The binder covers a largely hydrophobic surface on a DUF937 domain-containing protein from Acidisoma. A helical stretch rich in alanine lies beside a short loop, where leucine and proline offer nonpolar surface and the backbone offers hydrogen-bonding partners.

Target sequence: MSGLFGQILQSLGMGEAEQNAAPVVHGALSDVLNLNSPDGINNLANSFAASGLGQHVQSWIGSGGNIPITAEQVQGVLSNDQVQALIQRTGLPIAALMPLVSKLLPHAVDQATPGGATPNTDSQNV

Starting binder, 85 residues: NKKKKKLRKLIEKAFNAFLAAAEDLENNKGSYSERIEKAYGFMKFQKEVFKKEGDKMSEKELEIMLKNAEKRFKKLLEEAKKELQ

Folding the sequences together gives this model.
């Protein structure tokens, strides 16, 4: 967890206290949103596109810089069931959880889509 | 309100006890020290959130936080017991 991951978290604007939460929240995001599956990435991309935030999720999939989102934006995209699953997995209230999700979700998607490939074009899951 | 206040006092006492025990376990380094450090760090963050947001948290949110912290602490104790064997 030290070294490179900590530098990434610091670059995401996460202070030392938030960095303590990052592994748990990152894991919860991957599990709840099914980010290690092409279906999960596609579902997330569709949800963001439907909310007018398609450019954001495409930047996270792409090899360029990640467009940031706000806690309010991400809360507006996620379903009630997804938010409740994240609360259960983390034991954090929504007011504390959503700011962390907004900081970590772009990184989690970026890590799940190495090389900038979308799940629909060419999959490394083979 | 009185029930919620009692729950908040219980959570505060539980976090204080959990973190004191977790710190002792973290200082006894072994093959599981990284998992202990992760659990300690996250529970410390949960306590900070509780201090900042506890007055605004619903009874259900407080119950979820407490149960989550208890589960993490129990898992940390189980890992510590394995190291002692």
């Amino acid at each position: 967890m030290s070294g490179l991951f900590g530098q990434i978290l610091q670059s995401l604007g996460m202070g030392e206290a938030e960095q303590n939460a990052a592994p748990v929240v990152h894991g919860a995001l991957s599990d709840v949103l099914n980010l290690n599956s092409p279906d999960g990435i596609n579902n997330l991309a569709n949800s963001f596109a439907a909310s007018g935030l398609g450019q954001h999720v495409q930047s996270w999939i792409g090899s360029g810089g990640n467009i940031p989102i706000t806690a309010e934006q991400v809360q507006g995209v996620l379903s009630n069931d997804q938010v409740q699953a994240l609360i259960q997995r983390t034991g954090l209230p929504i007011a504390a959880l959503m700011p962390l999700v907004s900081k970590l979700l772009p990184h989690a998607v970026d890590q799940a889509t190495p090389g900038g490939a979308t799940p629909n074009t060419d999959s490394q899951n083979v | 309100n009185k029930k919620k206040k009692k729950l908040r006092k219980l959570i505060e006492k539980a976090f204080n006890a959990f973190l004191a025990a977790a710190e002792d376990l973290e200082n006894n380094k072994g093959s599981y020290s990284e998992r202990i450090e992760k659990a300690y760090g996250f529970m410390k963050f949960q306590k900070e959130v509780f201090k900042k947001e506890g007055d605004k948290m619903s009874e259900k949110e407080l119950e979820i936080m407490l149960k989550n912290a208890e589960k993490r602490f129990k898992k940390l104790l189980e890992e510590a017991k394995k190291e002692l064997q």

The binder meets the target mainly through its second and third helices. Every swap below is in the binder and is made on the best design so far. All structures and binding outcomes are computed predictions, and none has been measured.

## Design 1: position 68

The first swap is N to L at position 68, in the third helix. N68 hydrogen-bonds to the backbone of the target's Q88 and R89 and rests against G91. Placed in the starting design, the swap is predicted to be unfavorable to binding.

L68 touches only Q88, and the binder's R72 loses its hold on the target's V24 and R89. Leucine is about the size of asparagine but cannot hydrogen-bond through its side chain, which probably explains the loss.

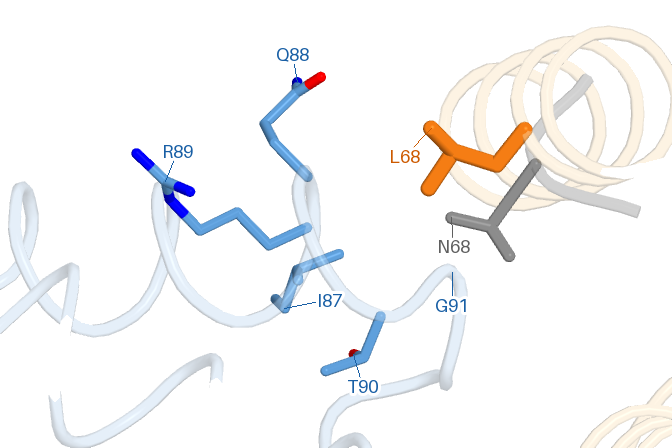
N to L at position 68 near the target's Q88, R89 and G91, with the old side chain gray, the new one orange and target residues blue. Here and below, any dashes link polar atoms that lie close in one sampled model; the text follows the consensus of the predictions, so the two can differ.

## Design 2: position 42

Here we swap F to S at position 42, in the second helix. F42 lies against the target's A21, V24, T90 and L92. In the prediction, the swap appears strongly detrimental to binding.

The binder can no longer be placed reliably on the target. Small, polar serine presumably leaves bare a patch that needs hydrophobic cover.

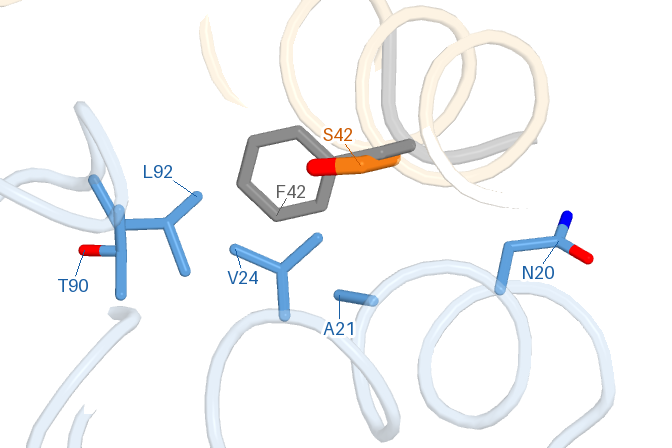
F to S at position 42, with the target's A21, V24, T90 and L92.

## Design 3: position 61

Next comes E to Q at position 61, where the third helix leans on the target's P93. This swap produces essentially no net change in predicted binding, and it is not kept.

Q61 still touches P93 and adds a hydrogen bond to the target's G91 backbone. The binder's Q46 gains contact with L92, while its R72 leaves V24. The glutamate's charge seems dispensable, and an extra hydrogen bond need not bring a net gain.

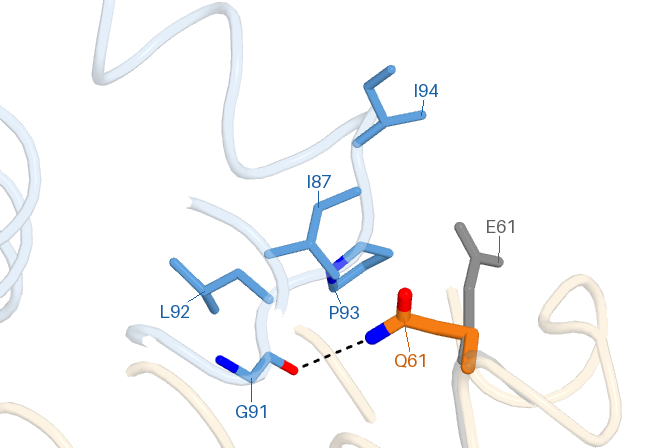
E to Q at position 61, with the target's G91, L92 and P93.

## Design 4: position 45

This design swaps F to T at position 45, in the second helix. F45 spans the target's A17, E18, A21, L92 and L100. The swap is predicted to make a far poorer binder.

No dependable bound arrangement emerges. Threonine is probably too short and polar to bridge the target's helical stretch and its leucines.

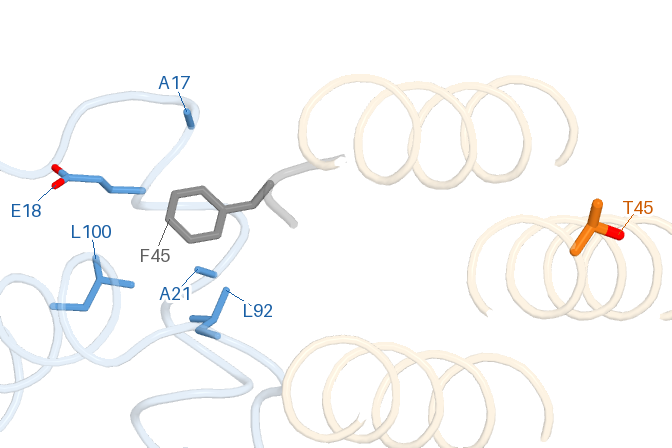
F to T at position 45, laid onto the earlier design's pose, with the target's A17, E18, A21, L92 and L100.

## Design 5: position 61

The swap is E to Y at position 61, replacing the glutamate that lies against the target's P93. In the model, it seems unfavorable to binding.

Y61 contacts the target's I87 instead of P93. The binder's Q46 gains a hydrogen bond to the G91 backbone, and its R72 again leaves V24. A bulky ring may fit beside the proline less well than a slender, polar side chain.

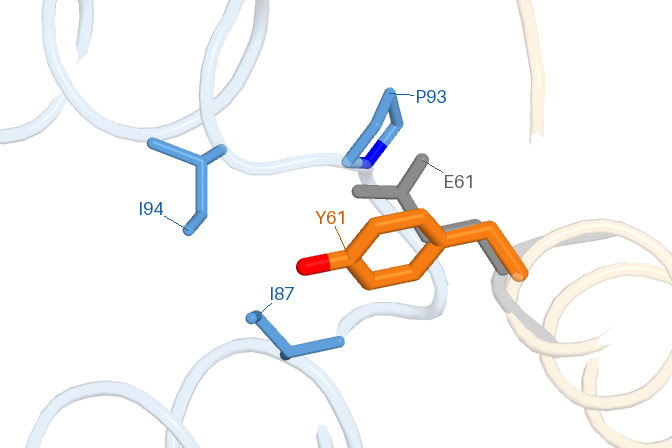
E to Y at position 61, with the target's I87, P93 and I94.

## Design 6: position 45

Now we swap F to I at position 45, replacing the ring that reaches from the target's A17, E18 and A21 to L92 and L100. The swap appears highly detrimental to predicted binding.

Once more the binder's placement is uncertain. Hydrophobicity alone seems insufficient here: isoleucine, like threonine, branches close to the backbone and lacks the ring's reach and flat face.

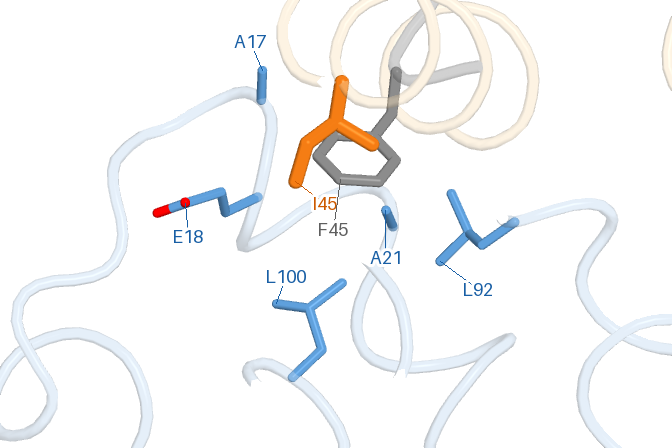
F to I at position 45, with the target's A17, E18, A21, L92 and L100.

## Design 7: positions 45 and 48

Two swaps come together, F to Y at position 45 and E to F at position 48. F45 occupies the site between the target's A21 and L100, while E48 has no lasting contact. The pair produces a predicted gain in binding, and this becomes the best design so far.

Y45 keeps all of the phenylalanine's partners, and F48, a helical turn away, settles against the target's A17. The binder's R72 leaves V24. Preserving the ring while widening the hydrophobic face is a plausible explanation, but neither swap can be credited alone.

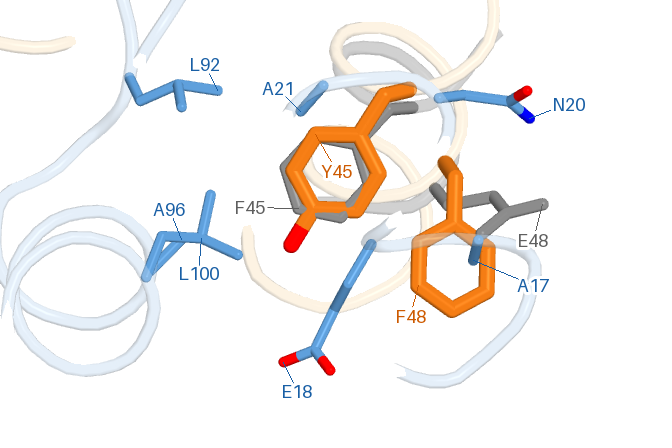
F to Y at position 45 and E to F at position 48, with target residues including A17, A21, L92 and L100.

## Design 8: positions 24, 53 and 79

The swaps are D to K at position 24, E to L at position 53 and E to D at position 79, one in each helix. None of the old residues touches the target consistently. Together, the swaps are predicted to make a better binder, and all three are carried forward.

K24 and D79 remain without steady partners, while L53 brushes the target's P93, A95 and A96. Leucine may suit that nonpolar edge better than glutamate, but such light contact does not establish which swap matters.

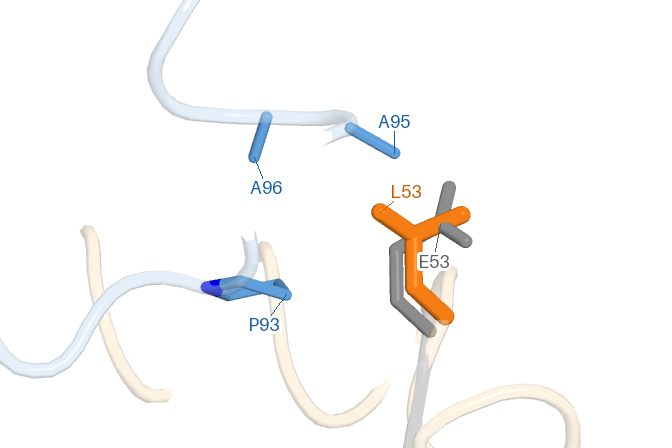
E to L at position 53, with the target's P93, A95 and A96.

## Design 9: positions 52 and 68

This design combines K to F at position 52 with N to L at position 68. K52 has no regular partner, while N68 hydrogen-bonds to the target's Q88 and R89 backbone. The pair seems strongly unfavorable to binding in the prediction.

F52 finds no partner either, and L68 rests against the target's T90 without those bonds. The binder's Q46 gains a hydrogen bond to G91, and its L53 sits more firmly on A95 and A96. Losing asparagine likely contributes, as in design 1, though F52 may add to the cost.

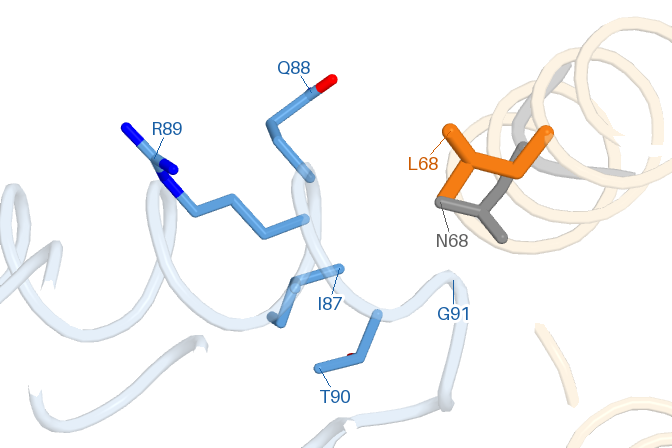
N to L at position 68, with the target's I87 through G91.

## Design 10: positions 45 and 68

We swap Y to F at position 45 and N to A at position 68. Y45 bridges the target's helical stretch and leucines, and N68 bonds to the Q88 and R89 backbone. Together the swaps appear detrimental to modelled binding.

F45 retains the same partners, whereas A68 only grazes the target's T90 and G91. The missing hydrogen bonds are the likelier cause, although removing the tyrosine hydroxyl could matter too.

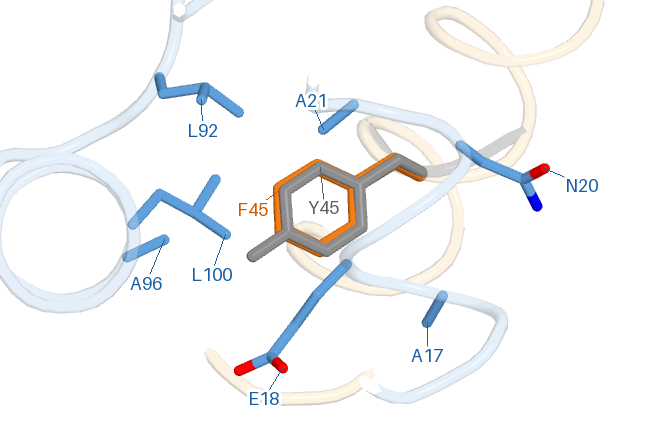
Y to F at position 45, with target residues including A17, E18, A21, L92 and L100.

## Design 11: positions 46 and 47

The swaps are Q to K at position 46 and K to Y at position 47. Q46 hydrogen-bonds to the target's T90 backbone, and K47 makes no persistent contact. They produce a loss in predicted binding.

K46 only skims the target's T90, G91 and L92, and Y47 finds no steady partner. The binder's N68 also loses its backbone bonds, although its L53 gains contact with A96 and its E61 bonds to the I94 backbone. The pair may disturb how the binder's amides line up with the target.

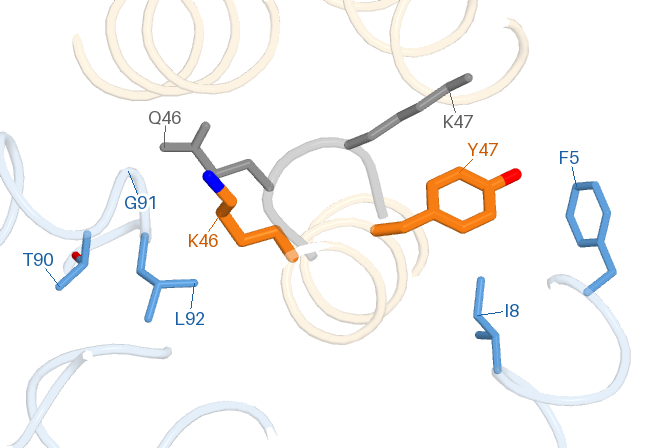
Q to K at position 46 and K to Y at position 47, with target residues including T90, G91 and L92.

## Design 12: positions 48 and 53

Here the swaps are F to Y at position 48 and L to K at position 53. F48, earlier seen against the target's A17, has no steady contact in this comparison, and L53 lightly meets P93, A95 and A96. The pair is predicted to make a much poorer binder.

The model finds no reliable way to seat it. Both swaps add polarity near nonpolar surface, which may be costly, but such light contacts hardly explain so large a drop.

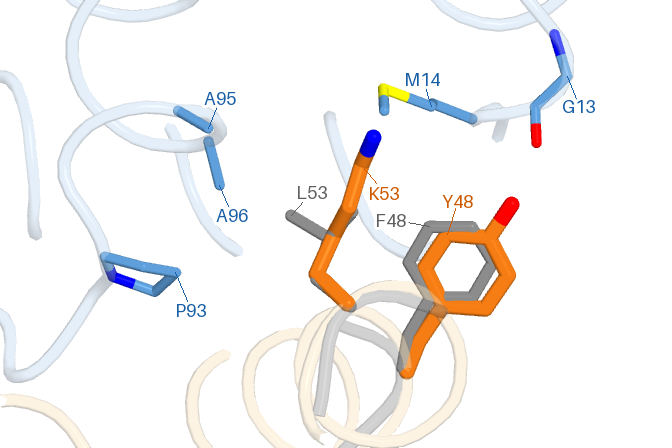
F to Y at position 48 and L to K at position 53, laid onto the earlier design's pose, with target residues including P93, A95 and A96.

## Design 13: position 44

Next is K to L at position 44, where the lysine just reaches the target's N20. The swap seems inconsequential for predicted binding and is not kept.

L44 meets N20 just as faintly. At this polar rim, there is probably little for a leucine to bury.

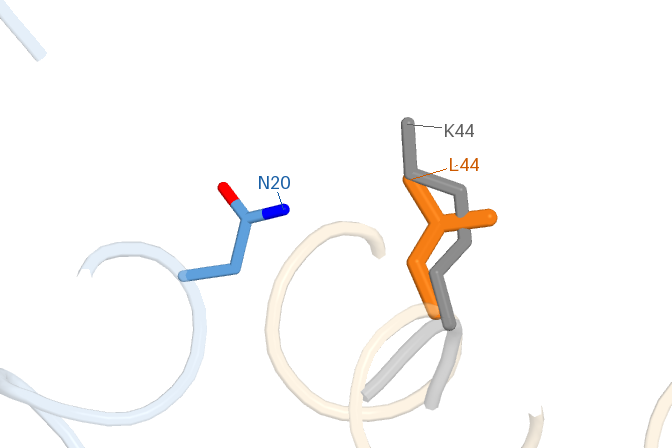
K to L at position 44, with the target's N20.

## Design 14: position 38

We swap K to D at position 38, which rests against the target's P23. In the model, the swap appears to make little difference to binding, so K38 stays.

D38 keeps the P23 contact. Proline is uncharged, which may be why reversing the charge beside it matters so little.

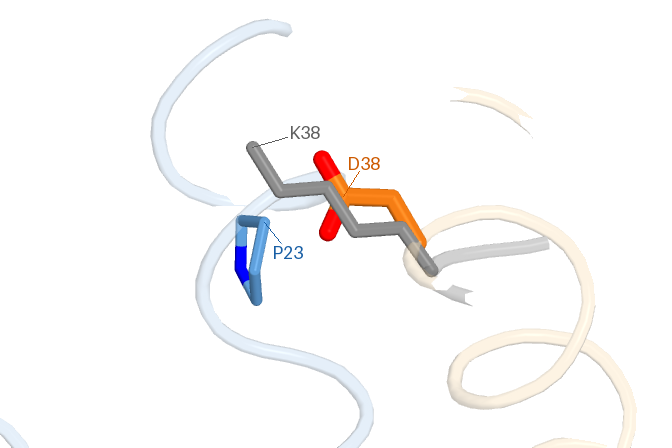
K to D at position 38, with the target's P23.

## Design 15: positions 16 and 45

This design pairs N to K at position 16 with Y to H at position 45. N16, in the first helix, has no steady target partner, while Y45 contacts the target's A17, E18, A21, L92 and L100. The pair produces a large predicted loss in binding.

The bound position becomes uncertain. Histidine's smaller, more polar ring probably fills this site poorly, consistent with the threonine and isoleucine results, though K16 cannot be ruled out.

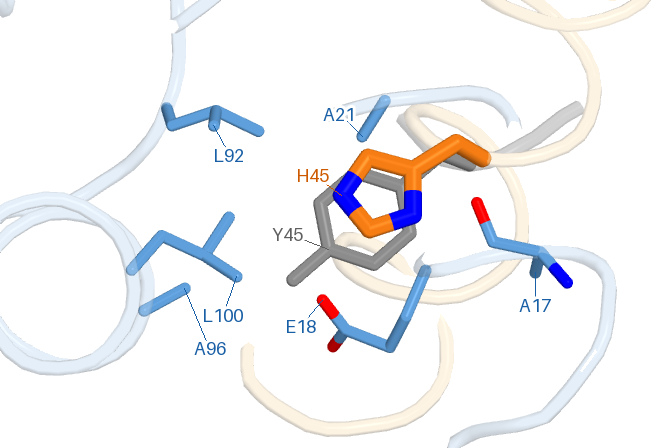
Y to H at position 45, laid onto the earlier design's pose, with target residues including A17, A21, L92 and L100.

## Design 16: position 61

The swap is E to L at position 61, beside the target's P93. Against the best design so far, it is predicted to leave a poorer binder.

L61 still touches P93, so the contacts do not explain the loss. Considered alongside glutamine and tyrosine, the result suggests a preference for a flexible side chain with a polar tip.

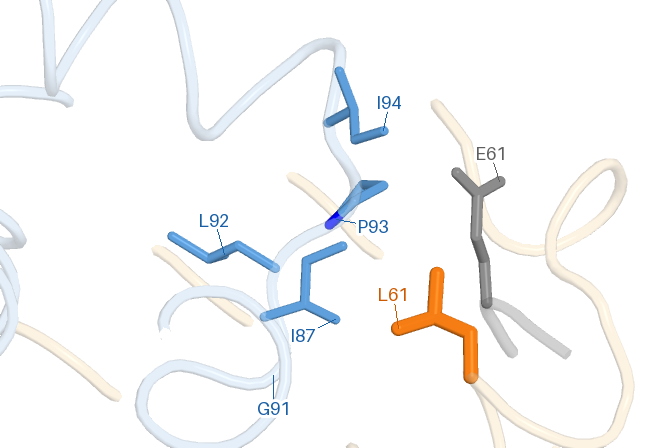
E to L at position 61, with target residues including G91, P93 and I94.

## Design 17: position 42

Here we swap F to L at position 42, replacing the ring that lies against the target's A21, V24, T90 and L92. In the prediction, the swap seems favorable to binding, and it is carried forward.

L42 keeps only V24 and T90, and the binder's V49 loses contact with L92, so the gain does not come from touching more residues. Leucine may simply fit more comfortably while still supplying the hydrophobic cover that serine lacks.

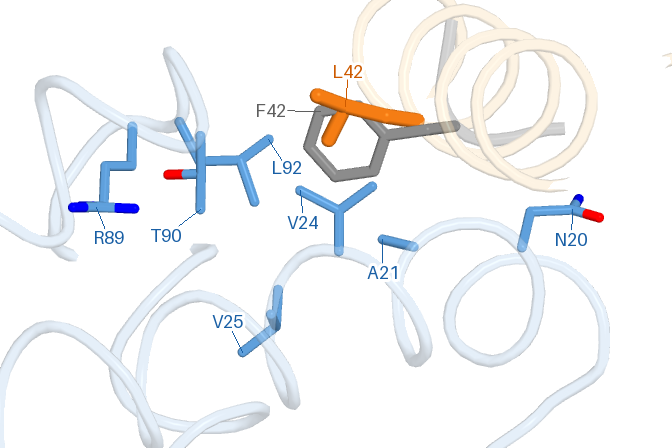
F to L at position 42, with target residues including A21, V24, T90 and L92.

## Design 18: position 41

This swap is G to A at position 41, where the second helix passes lightly over the target's N20 and A21. It appears detrimental to predicted binding.

A41 presses against N20, and the binder's L42 gains contact with A21. Alanine usually stabilizes a helix relative to glycine, but here its methyl group may crowd a close approach to the target.

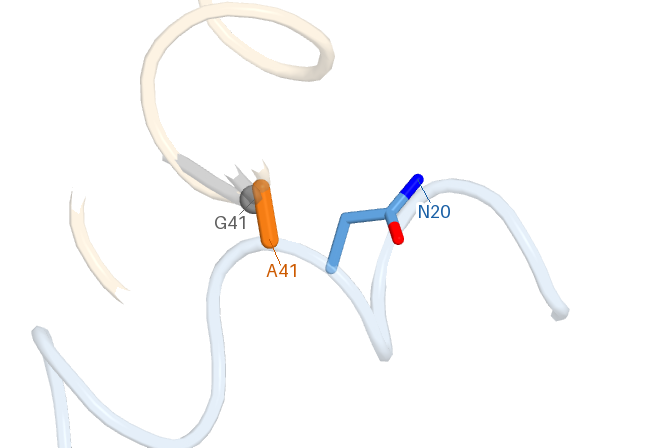
G to A at position 41, with the target's N20.

## What this target wants

The best design overall is design 17, predicted to bind far better than the start, with a confidently modelled interface. It carries D to K at position 24, F to L at 42, F to Y at 45, E to F at 48, E to L at 53 and E to D at 79.

Final sequence: NKKKKKLRKLIEKAFNAFLAAAEKLENNKGSYSERIEKAYGLMKYQKFVFKKLGDKMSEKELEIMLKNAEKRFKKLLEDAKKELQ

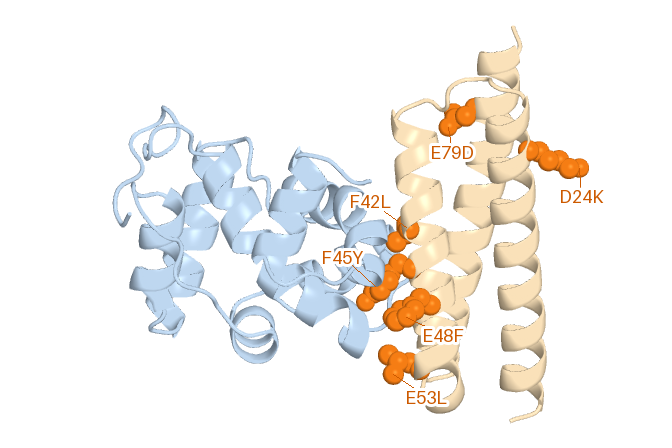
The whole final complex, with the target pale blue, the binder pale orange and side chains that differ from the start as orange spheres.

The predictions favor a hydrophobic face on the binder's second helix. Position 45 calls for tyrosine or phenylalanine to span the target's A17, E18, A21, L92 and L100, while threonine, isoleucine and probably histidine are best avoided. Position 42, against the target's V24 and T90, prefers leucine to phenylalanine and fares badly with serine. F48 and L53 are worth retaining, though neither is tested alone. The binder's V49, M57 and I64 add nonpolar contact around the target's P93, A96 and I87, but are never varied.

Around that face, the predictions favor polar side chains that reach the target's backbone: N68 to Q88 and R89, Q46 to T90, and the untested R72 to R89. The evidence is clearest at position 68, where every design lacking asparagine is predicted to bind less well. Position 61 favors glutamate or glutamine over leucine or tyrosine, and position 41 favors glycine over alanine, while positions 38 and 44 tolerate the swaps tried. Above all, the predictions argue against shrinking the ring at position 45 or trading backbone hydrogen bonds for extra hydrophobic bulk.